The target is methylated-DNA--[protein]-cysteine S-methyltransferase, a DNA repair protein from Actinomycetaceae. Its site spans helices and neighbouring loops, with both hydrophobic and charged side chains.

Target sequence: MLTWTTTSSPLGELMLMATEKGIVRVAFEREGFGAVRERVARALGAGLVEDARPFAEAESQLDGYWSAGRRAFDLPLDWSLTSGFHGEVERLLPSIPYGETLTYSRLAALAGRPKAHRAAASACARNPLPIIVPCHRVTRRDGGLGGYLGGIDAKRFLLDLEKAATR

The binder is a nanobody (VHH), starting from this sequence: EVQLVESGGGLVQPGGSLRLSCAASGFTLSDYIMAWYRQAPGKGRELVAGILDDGRLVYADSVKGRFTISRDNAKNTLYLQMNSLRPEDTAVYYCAASDDRYSGSSAESHWGQGTLVTVSS

All structures and changes in binding are computed predictions, not measurements. Numbering runs sequentially along each chain and follows no antibody scheme. Each round makes a swap in the incumbent, the best binder so far.

Round 1. What does Asp99Asn do in the binder's CDR3?

Result: The modelled interface improves, and this variant becomes the incumbent. Asp99 has no stable contact with the target, and Asn99 only grazes target Ala109 and Pro114. Elsewhere, binder Tyr37 gains a hydrogen bond to the backbone of target Gly112, binder Leu47 replaces Tyr37 and Leu52 against target Leu110, and binder Ser105 loses its backbone hydrogen bond to target Lys115. Removing the charge may help the loop settle, but the local contacts do not explain the gain.

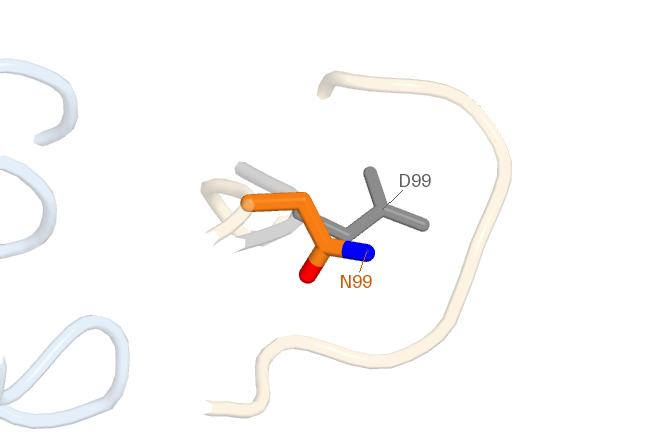
Asp99Asn, with the old side chain gray and the new one orange; target residues, blue in close-ups, are too distant to be drawn here. Only one of the repeated predictions is pictured each time, with dashes for its possible hydrogen bonds; the text counts only contacts that most of the models share.

Round 2. How does Tyr102Arg fare in CDR3?

Result: The prediction is about level, so the incumbent stays. Tyr102 rests against target Ser105 and Arg141, whereas arginine finds no lasting partner. The ring's contacts therefore seem to contribute little.

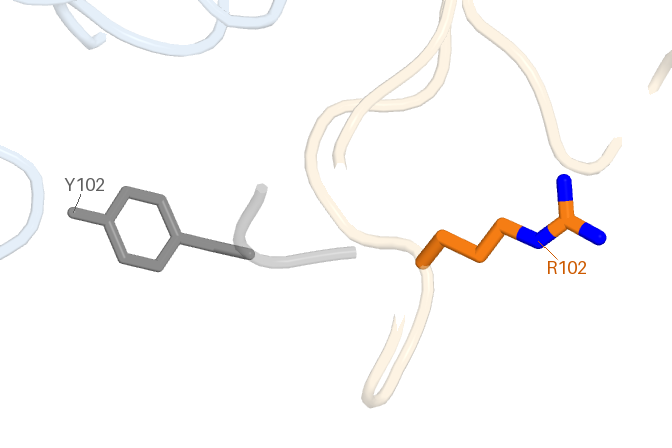
Tyr102Arg, with the old binder laid onto the new pose and no target residue near enough to draw.

Round 3. What follows from Leu52Phe in CDR2?

Result: The variant comes out far ahead in the prediction and takes over as incumbent. Leu52 only brushes target Leu102 and Leu110, while Phe52 packs against both and against target Arg106. The larger ring probably fills space that leucine leaves open. The gain comes despite the loss of binder Tyr37's hydrogen bond to target Gly112 and of a salt bridge from binder Asp100 to target Arg141. Binder Arg56 also no longer sits near the like charge of target Arg106, which may help.

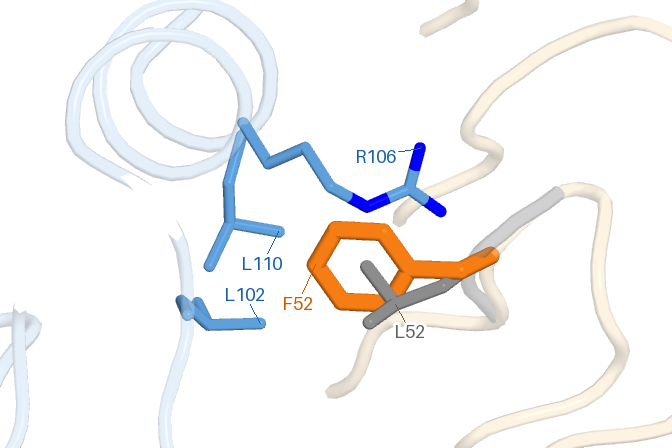
Leu52Phe beside target Leu102, Arg106 and Leu110.

Round 4. What happens with Arg56Leu, also in CDR2?

Result: The modelled interface improves, and Leu56 is carried forward. Arg56 forms a salt bridge with target Glu100 and a hydrogen bond to the backbone of target Thr101; leucine simply lies against Glu100. Those polar bonds may not repay the cost of immobilising arginine and stripping away its water.

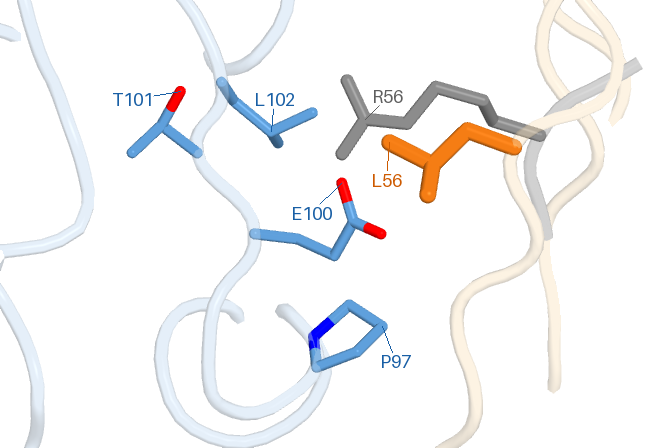
Arg56Leu with target Pro97, Glu100, Thr101 and Leu102.

Round 5. How does Ala107Gly in CDR3 compare?

Result: The modelled interface holds steady, and the incumbent keeps Ala107. Alanine sits against target Pro114 and Lys115, which glycine hardly reaches. The methyl group's packing appears to matter little.

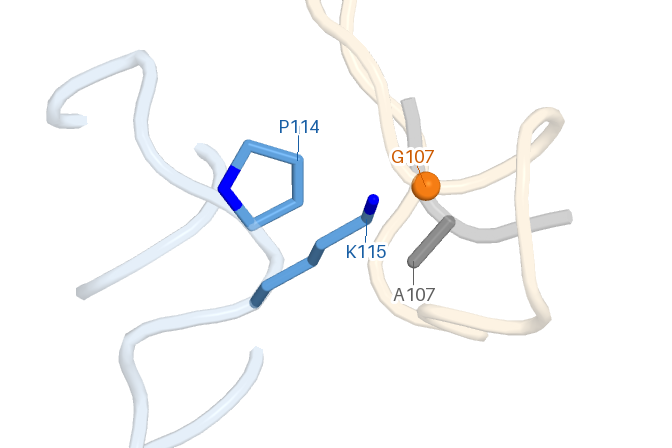
Ala107Gly next to target Pro114 and Lys115.

Round 6. What is the effect of Leu56Asn in CDR2?

Result: This swap comes out behind in the prediction and is dropped. Asparagine is close to leucine in size but polar, and it gives up the packing on target Glu100 without finding a stable replacement. That loss plausibly outweighs a salt bridge gained between binder Asp100 and target Arg106.

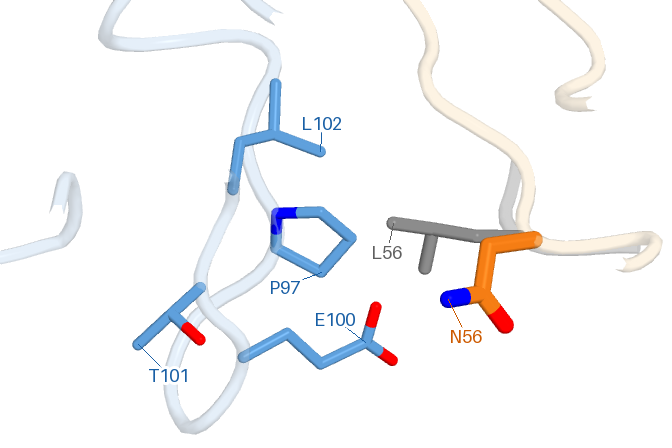
Leu56Asn with target Pro97, Glu100, Thr101 and Leu102.

Round 7. Where does Phe52Thr in CDR2 leave the design?

Result: The modelled interface deteriorates, so Phe52 stays. Threonine only skims target Leu102 and Arg106 and loses target Leu110, probably because it is too short to span the patch. Binder Tyr37 picks up contacts with target Ala109, Leu110 and Gly112, while binder Ser98 lets go of target Ala109 and binder Tyr102 leaves target Arg141.

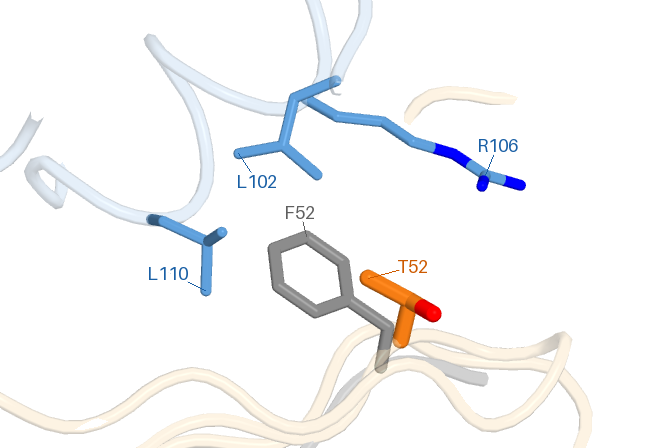
Phe52Thr beside target Leu102, Arg106 and Leu110.

Round 8. What does Ser98His do in CDR3?

Result: It finishes roughly even in the prediction, leaving the incumbent in place. Like serine, histidine lies against target Ala109 and hydrogen-bonds to its backbone. Contacts lost elsewhere, from binder Ile33, Tyr102 and Ser109 to target Leu110, Arg141 and Gly112 respectively, carry no evident net cost.

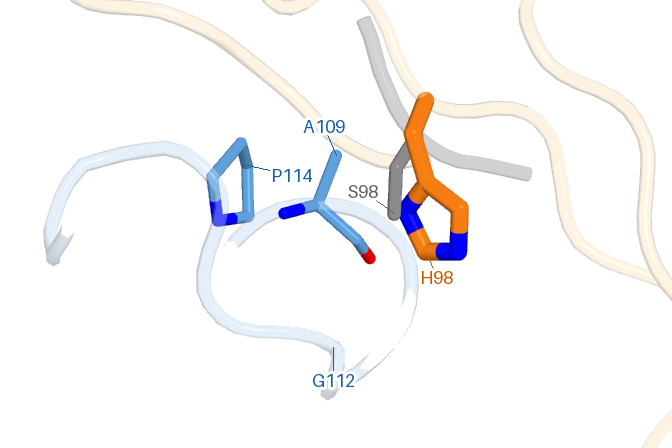
Ser98His with target Ala109, Gly112 and Pro114.

Round 9. How does Phe52Gln fare in CDR2?

Result: The variant comes out far behind in the prediction and is set aside. It cannot be placed on the target with confidence, so its contacts are unknown. A flexible polar amide is presumably a poor substitute for a ring lying across target Leu102, Arg106 and Leu110.

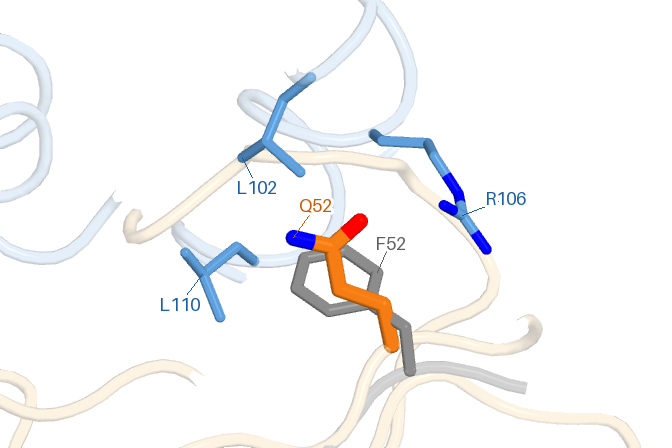
Phe52Gln, with the variant laid onto the earlier design's pose beside target Leu102, Arg106 and Leu110.

Round 10. What comes of Asp54Phe in CDR2?

Result: The modelled interface deteriorates sharply, and Asp54 is retained. Aspartate forms a salt bridge with target Arg106. Phenylalanine still packs against that arginine but has no negative charge to offer, which suggests that contact alone cannot replace the charge pairing.

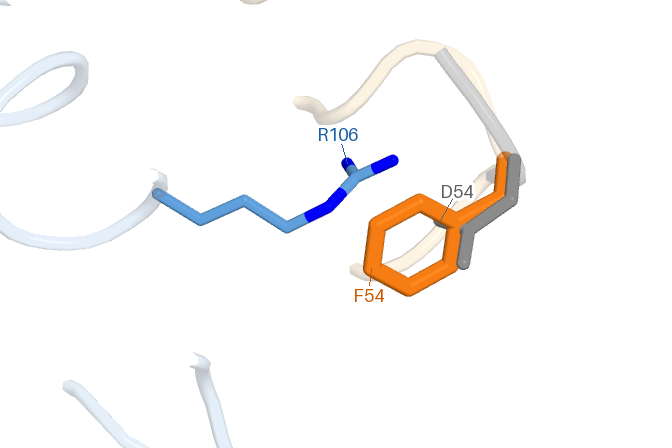
Asp54Phe next to target Arg106.

Round 11. What happens with Asn99Asp in CDR3?

Result: Restoring aspartate puts the design far behind in the prediction, so Asn99 remains. Either residue only grazes target Pro114, although with aspartate binder Ile33 loses target Leu110 and binder Tyr102 loses target Arg141. Those same losses are tolerated in round 8, so the contacts do not explain the drop. Together with round 1, it suggests that a negative charge is unwelcome at this point in the loop.

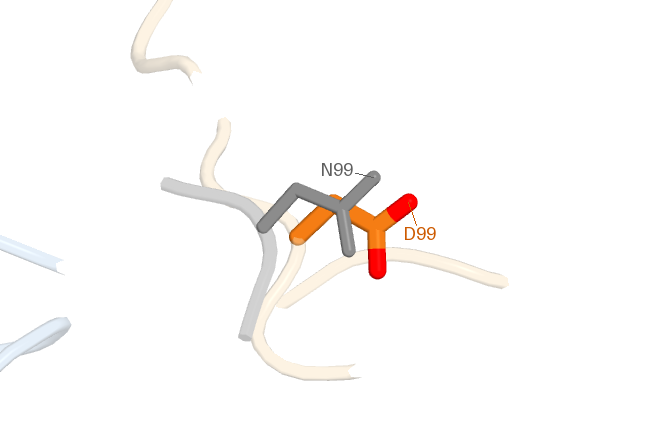
Asn99Asp, with no target residue close enough to be drawn.

Round 12. How does Ser98Ala in CDR3 compare?

Result: The prediction is essentially unchanged, and the incumbent stands. Alanine stays against target Ala109 but cannot make serine's side-chain hydrogen bond to the backbone there. That bond appears dispensable.

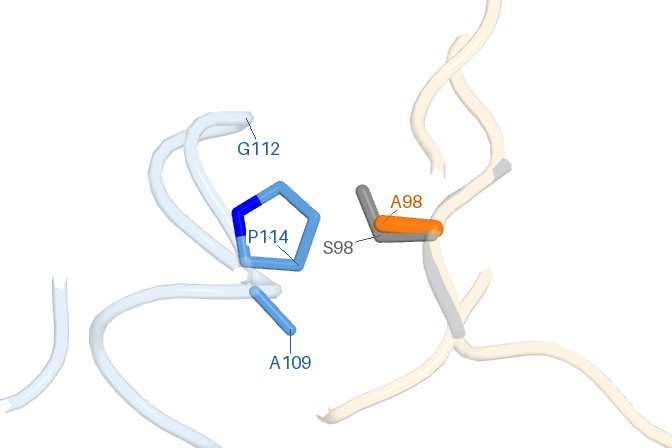
Ser98Ala with target Ala109, Gly112 and Pro114.

Round 13. What is the effect of Asp54Ile in CDR2?

Result: This variant comes out far behind in the prediction and is not kept. The salt bridge to target Arg106 gives way to a glancing touch, while binder Tyr102 trades packing on target Arg141 for a hydrogen bond to target His117. As with phenylalanine, the missing charge is the likely cause.

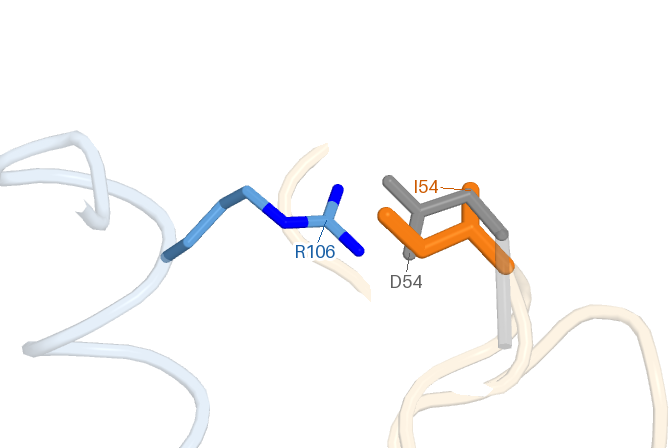
Asp54Ile next to target Arg106.

Round 14. What follows from Asp100Tyr in CDR3?

Result: The modelled interface is about as good as before, so Asp100 stays. Aspartate rests against target Ser105, whereas tyrosine lies against target Arg106 and Ala109. One set of contacts seems to be worth about as much as the other.

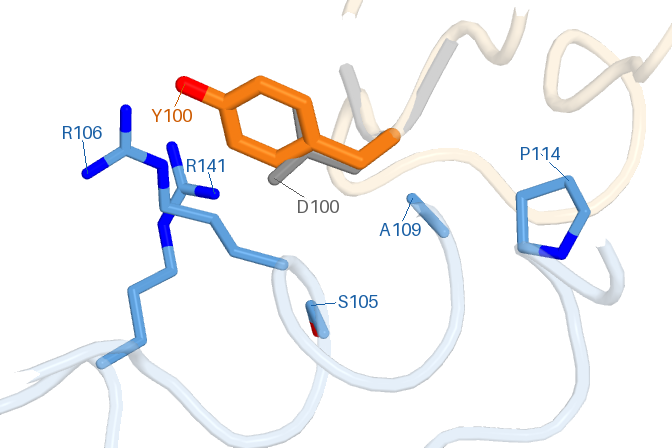
Asp100Tyr among target Ser105, Arg106, Ala109, Pro114 and Arg141.

Round 15. What does Ser98Phe do in CDR3?

Result: The modelled interface deteriorates, and the incumbent keeps Ser98. Phenylalanine packs against target Ala109 and Gly112 but loses the hydrogen bond to Ala109. Binder Ile33 leaves target Leu110, and binder Ser109 loses both its hydrogen bond to target Gly112 and its packing on target Pro114. Since alanine manages without the Ala109 bond and histidine is tolerated, the larger nonpolar ring may be crowding its neighbours.

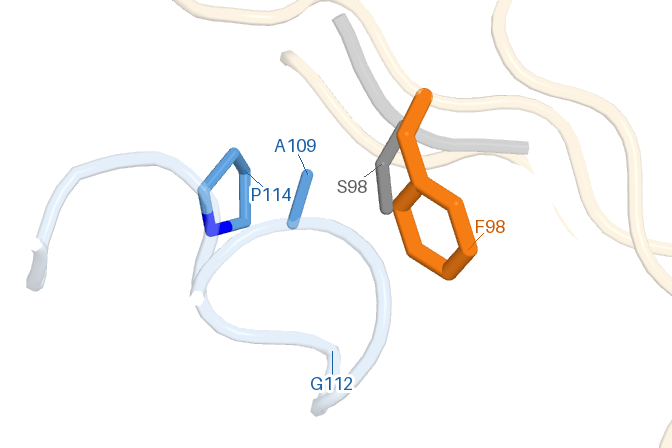
Ser98Phe with target Ala109, Gly112 and Pro114.

The best design overall is the incumbent from round 4, Leu52Phe + Arg56Leu + Asp99Asn. It comes out far ahead of the start in the prediction, and its interface is modelled with confidence.

Final sequence: EVQLVESGGGLVQPGGSLRLSCAASGFTLSDYIMAWYRQAPGKGRELVAGIFDDGLLVYADSVKGRFTISRDNAKNTLYLQMNSLRPEDTAVYYCAASNDRYSGSSAESHWGQGTLVTVSS

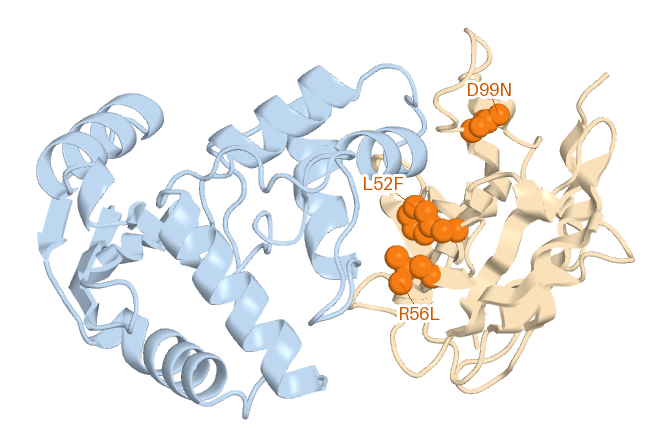
The whole final complex, with the target pale blue, the binder pale orange and the side chains that differ from the start as orange spheres.

The predictions favor a binder whose CDR2 meets target Arg106 with negative charge and covers the nearby leucines with hydrophobic bulk. That means an aromatic ring at binder position 52, across target Leu102, Arg106 and Leu110, and aspartate at 54 for a salt bridge to Arg106. At binder position 56, leucine is preferred to arginine or asparagine. Binder Asp53 also pairs with target Arg106, and binder Ile33, Tyr37, Leu47 and Val58 gather around target Leu110, though no swap tests them.

In the binder's CDR3, the predictions favor neutral asparagine at 99, accept serine, alanine or histidine at 98, and are indifferent to the swaps tried at 100, 102 and 107. The choices to avoid, on this computed evidence, are a small or polar side chain at 52, a hydrophobic replacement for Asp54, phenylalanine at 98 and a negative charge at 99.